How can a binder grip a surface where acidic and amide side chains, which are well satisfied by water, lie among small nonpolar patches? That is the problem posed by this site on molybdopterin converting factor from Gammaproteobacteria.

Target sequence: MNDDLANITLEANGALIDHLGETAEIAMGPPYTVERVRGVAAERWPAAVGLISQSACARGDALLADDDEVTDGETIVLVPPVSGG

Starting nanobody: QVQLQESGGGLVAAGGSLRLSCAASGNVDNILQVGWYRQAPGKERELVASITSRGNIKYADSVKGRFTISRDNAKNTVYLAMASLKPEDTAVYYCAANVPVGDYLSGYAVKVDKYWGQGTQVTVSS

Numbering runs sequentially along each chain, with no antibody scheme. The structures and the changes in binding are all computed predictions, not measurements. Each design makes a replacement in the nanobody and is compared with the parent sequence, the best so far.

What does Q33K in CDR1 do?

Result: It is predicted to be damaging. Q33 rests against the target's N7, whereas the lysine design cannot be placed with confidence. A longer, charged side chain may be hard to accommodate in this parent.

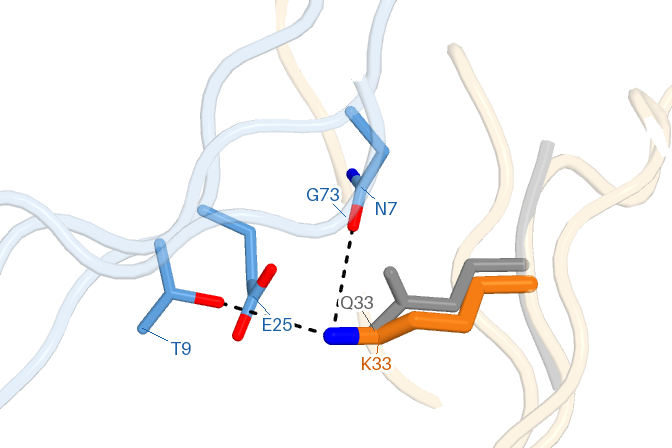
Q33K near target N7, T9, E25 and G73, with the old side chain gray, the new one orange and target residues blue. In every panel, a dashed line is a polar contact in that particular model; the text goes by what most predictions agree on, which may be fewer bonds.

How does Y104W in CDR3 fare?

Result: The prediction is a large loss. Y104 lies against the target's N-terminal M1, N2 and L5. No reliable binding arrangement emerges with tryptophan, whose larger ring system may not fit there.

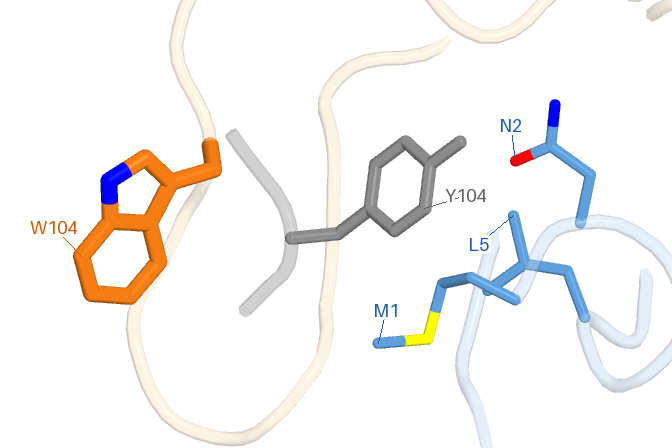
Y104W laid onto the parent's pose, with target M1, N2 and L5.

What follows from V112N in CDR3?

Result: This design is predicted to bind more weakly. V112 sits against the target strand at E25, I26 and A27, and the variant's position is uncertain. A polar amide probably suits that patch less well than a compact hydrocarbon.

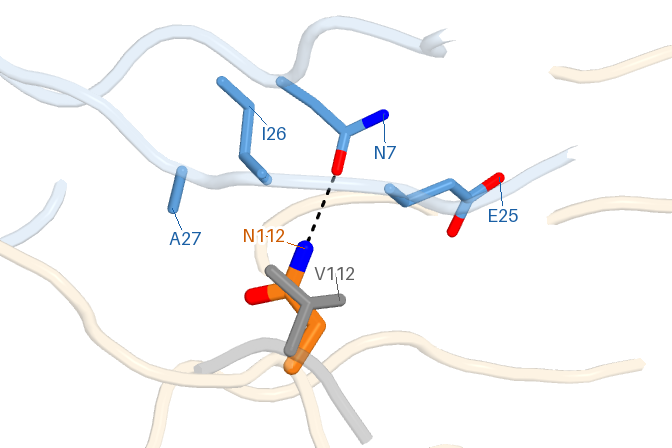
V112N with target N7, E25, I26 and A27.

What about Y104G, which removes the side chain?

Result: It is predicted to be neutral. Packing on the target's M1, N2 and L5 dwindles to a glancing touch on M1. The ring seems to contribute little in this parent, so the trouble with tryptophan is more likely excess bulk than the missing tyrosine. The parent keeps Y104.

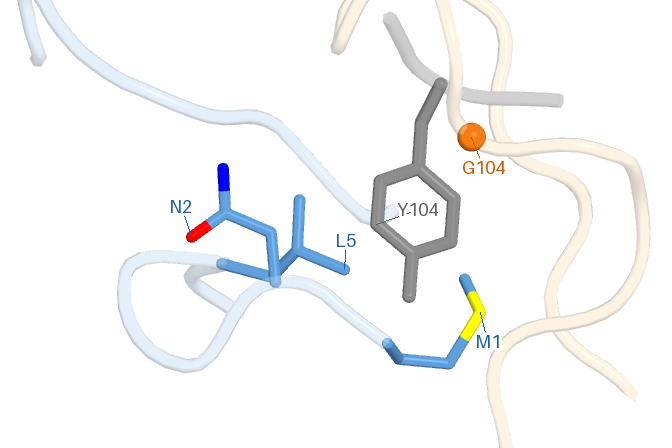
Y104G with target M1, N2 and L5.

How does T52N in CDR2 compare?

Result: It comes out far behind in the prediction. T52 both packs against the target's D72 and hydrogen-bonds to it, while the variant has no dependable placement. Asparagine can also donate a hydrogen bond, so threonine's short reach and branched shape may be what matters.

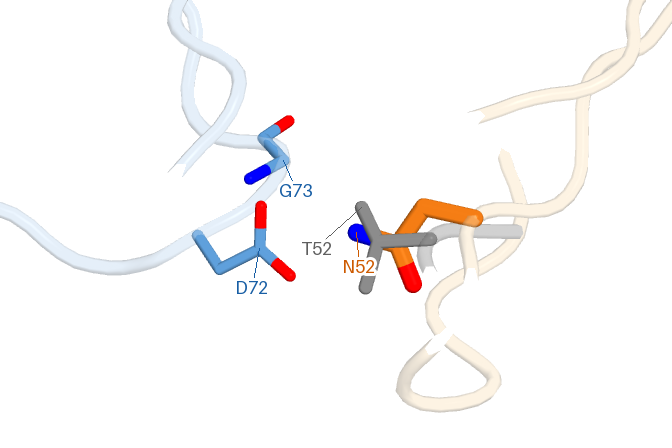
T52N with target D72 and G73.

What is the effect of Y108F in CDR3?

Result: The replacement is predicted to be deleterious. Y108 leans on the target's V40, and the model is unsure how the phenylalanine design binds. Only the hydroxyl is removed, which suggests it has a role, although the parent's contacts show no hydrogen bond from it to the target.

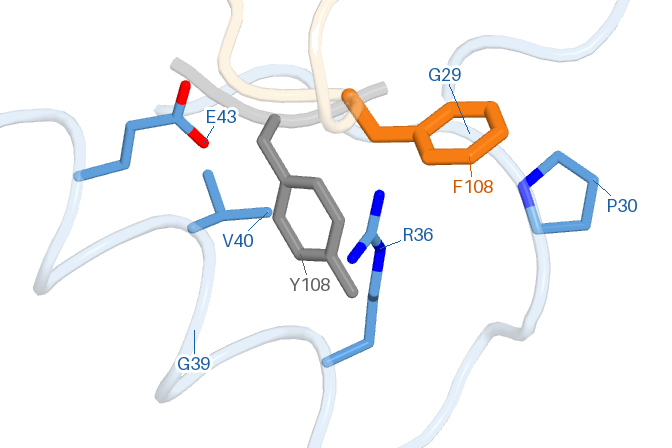
Y108F with target G29, P30, R36, G39, V40 and E43.

What happens with K58F in CDR2?

Result: Much weaker binding is predicted. K58 hydrogen-bonds to the target's T75 and to the backbone of G73. A phenyl ring can make neither bond, a plausible reason why the model finds no convincing complex.

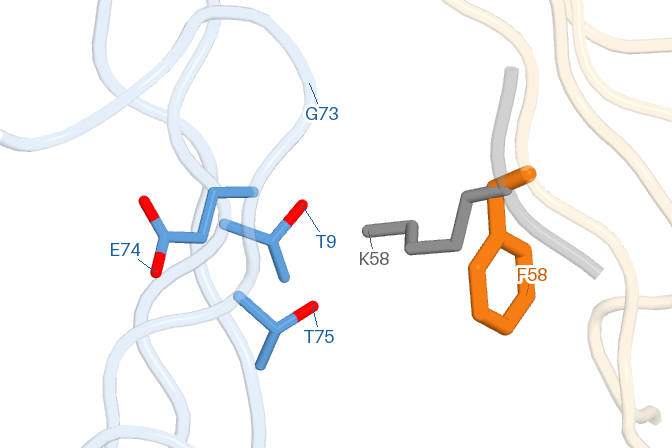
K58F with target T9, G73, E74 and T75.

Where does L105V in CDR3 leave the design?

Result: It falls behind in the prediction. L105 has no consistent contact with the target and the variant's binding geometry is unresolved, so the contacts do not explain the loss. An effect on the loop's own shape is possible.

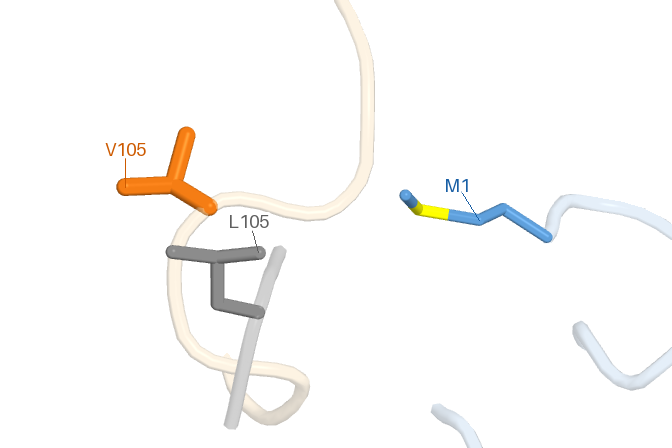
L105V with target M1.

What does K111P do to CDR3?

Result: It is predicted to be tolerated, with no real gain. K111 only grazes the target's R44, while proline packs against it. The nanobody's Y104 also gains packing on target G29 and a hydrogen bond to its backbone. Extra contacts evidently need not improve a design, and the parent keeps K111.

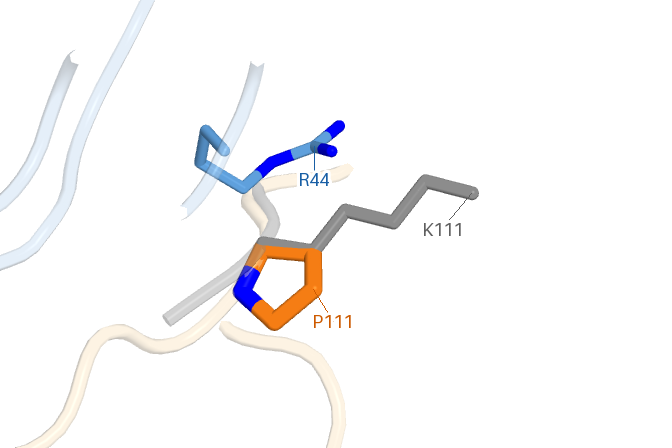
K111P with target R44.

How does V112D in CDR3 fare?

Result: A loss is predicted. The valine's packing on target E25, I26 and A27 gives way to an uncertain arrangement. Like asparagine, aspartate is probably too polar here, and it may also be repelled by E25.

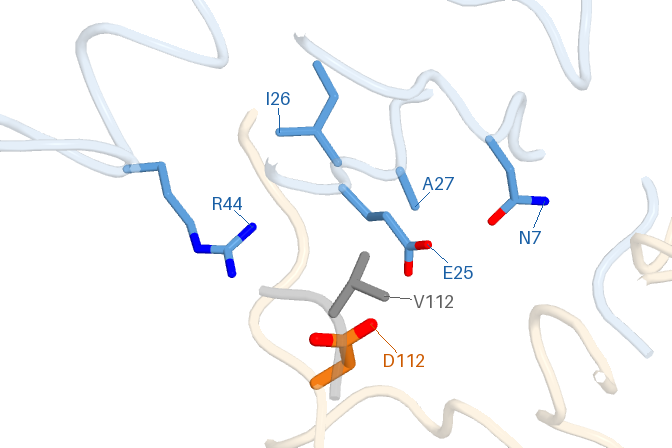
V112D with target N7, E25, I26, A27 and R44.

What comes of L32P in CDR1?

Result: It is predicted to be severely damaging. L32 makes a nonpolar contact with the target's L5, and the proline design cannot be positioned reliably. Proline has less reach, lacks a backbone NH and restricts the loop, any of which could contribute.

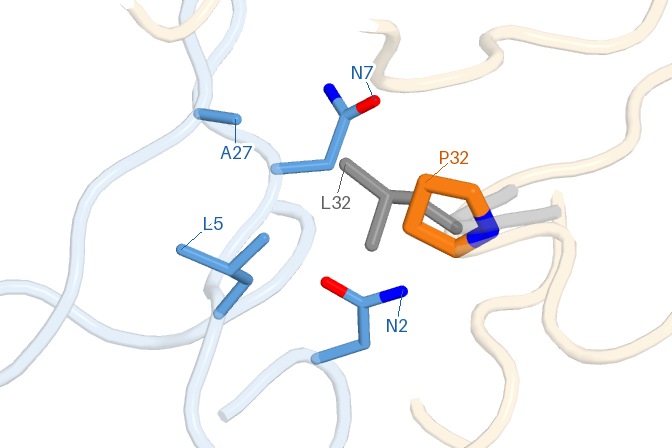
L32P laid onto the parent's pose, with target N2, L5, N7 and A27.

What is the effect of S53R in CDR2?

Result: It is predicted to be advantageous. S53 has no lasting contact with the target, but arginine reaches the backbone of target N2 and hydrogen-bonds to it. Its length and charge probably suit this acidic N-terminal stretch. Elsewhere, the nanobody's Q33 trades packing on target N7 for a hydrogen bond, and its N56 loses a hydrogen bond to target D72. This design becomes the parent sequence.

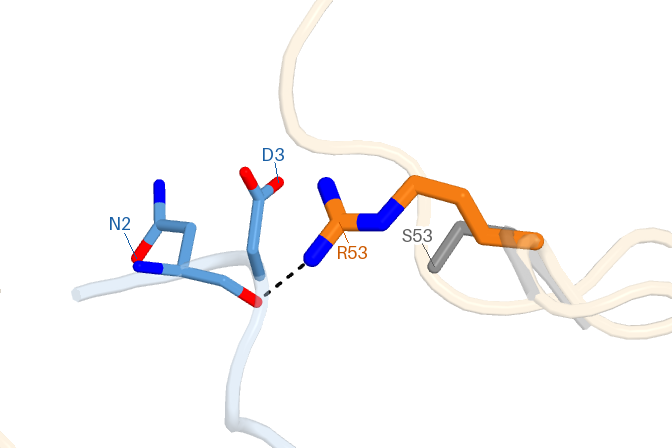
S53R with target N2 and D3.

With R53 in place, what does V112K in CDR3 do?

Result: The design is predicted to bind far more weakly. Valine still packs on target E25, I26 and A27 in the parent, while the lysine design has no trustworthy placement. Amide, acid and base all fare worse here, which points to a need for a small nonpolar group even beside the acidic E25.

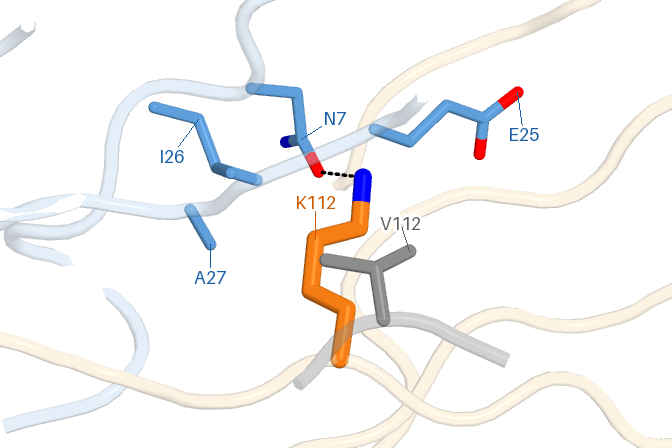
V112K with target N7, E25, I26 and A27.

How does P100R in CDR3 compare?

Result: It comes out ahead in the prediction. P100 packs on the target's L5, whereas arginine hydrogen-bonds to target N2. CDR1 engages N2 as well, through the backbone of D29 and packing by L32, and the L32 backbone bonds to target N7. In exchange, L32 stops packing on N7, Q33 loses its bond to N7, and R54 loses its bond to the target's D3 backbone. The gain may come from this wider rearrangement around N2. The parent sequence now carries R53 and R100.

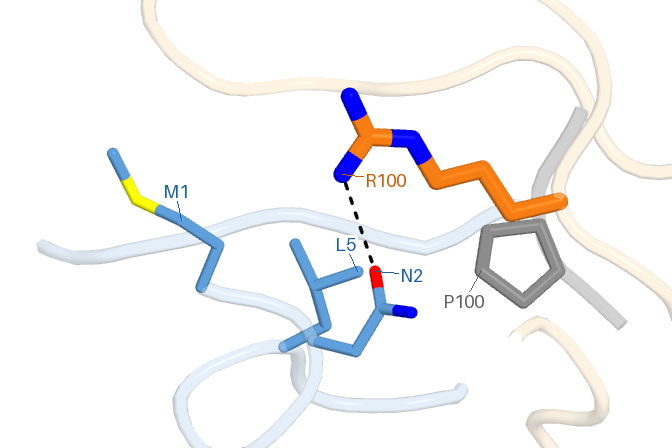
P100R with target M1, N2 and L5.

What does Q33K in CDR1 do in this parent?

Result: Here it is predicted to be beneficial. Like glutamine, lysine packs on the target's N7, but it also hydrogen-bonds to T9 and forms a salt bridge with E25. The same replacement is a predicted loss in the starting nanobody, so the arginines presumably shift the interface enough for lysine to reach these partners. Whether both are needed is untested. K33 joins the parent sequence.

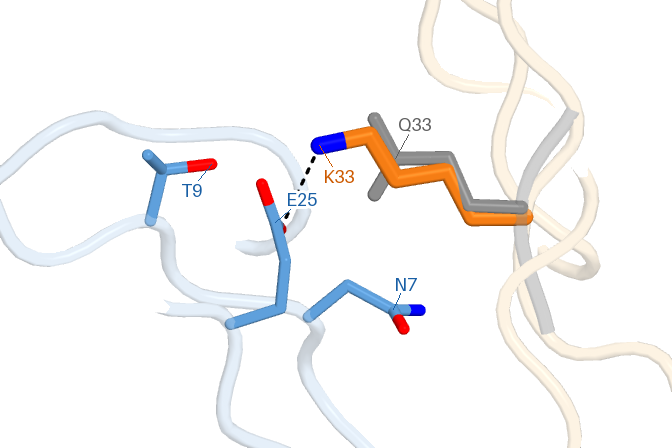
Q33K with target N7, T9 and E25.

What follows from Y108M in CDR3?

Result: It brings a large predicted loss. In this parent, Y108 packs on the target's R36 and shares a backbone hydrogen bond with G29. Methionine keeps that bond but packs on G29 instead of R36. The nanobody's Y104 also loses its packing on target E43 and R44. A new backbone bond from the nanobody's G107 to R36, and relief of the like-charge approach between framework E44 and target E22, apparently do not compensate. With phenylalanine also behind, the loop seems to favor tyrosine's ring and hydroxyl together.

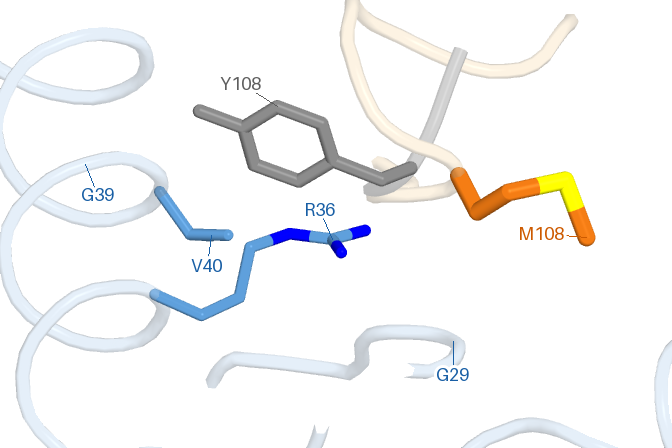
Y108M with target G29, R36, G39 and V40.

The best design overall combines S53R, P100R and Q33K. It is predicted to bind far more tightly than the starting nanobody, although its modelled interface is only moderately certain.

Its sequence: QVQLQESGGGLVAAGGSLRLSCAASGNVDNILKVGWYRQAPGKERELVASITRRGNIKYADSVKGRFTISRDNAKNTVYLAMASLKPEDTAVYYCAANVRVGDYLSGYAVKVDKYWGQGTQVTVSS

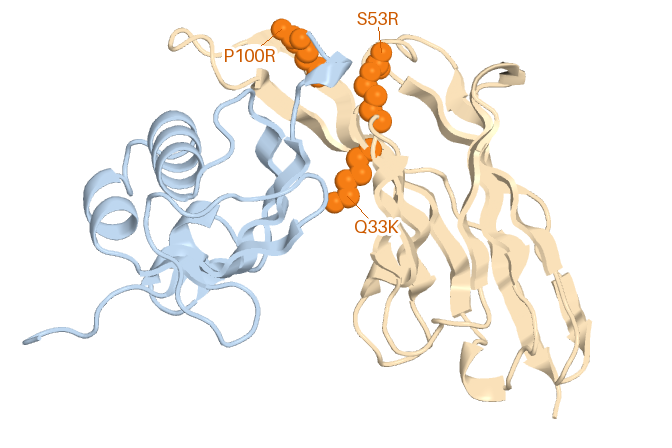
The whole final complex, with the target pale blue, the nanobody pale orange and the side chains that differ from the start as orange spheres.

What does this target want from a binder? The predictions favor long, positively charged hydrogen-bond donors at particular places. In the final model, the nanobody's R53 pairs with target D3, R100 bonds to N2, and K33 reaches T9 and E25, a benefit seen only with the arginines present. Around them, the nanobody's L32 covers target N2 and L5, its short, polar T52 holds D72, and its Y108 lies against R36. The nanobody's N98 and V110, neither varied, engage the target strand at E25 and A27.

The predictions also favor keeping the nanobody's K58, L105 and small nonpolar V112, although none shows a steady contact in the final model. They argue against polar or charged groups at 112, tryptophan at 104, proline at 32, asparagine at 52, phenylalanine at 58, and phenylalanine or methionine at 108. Positive charge appears to help only where the surrounding interface lets it reach a partner.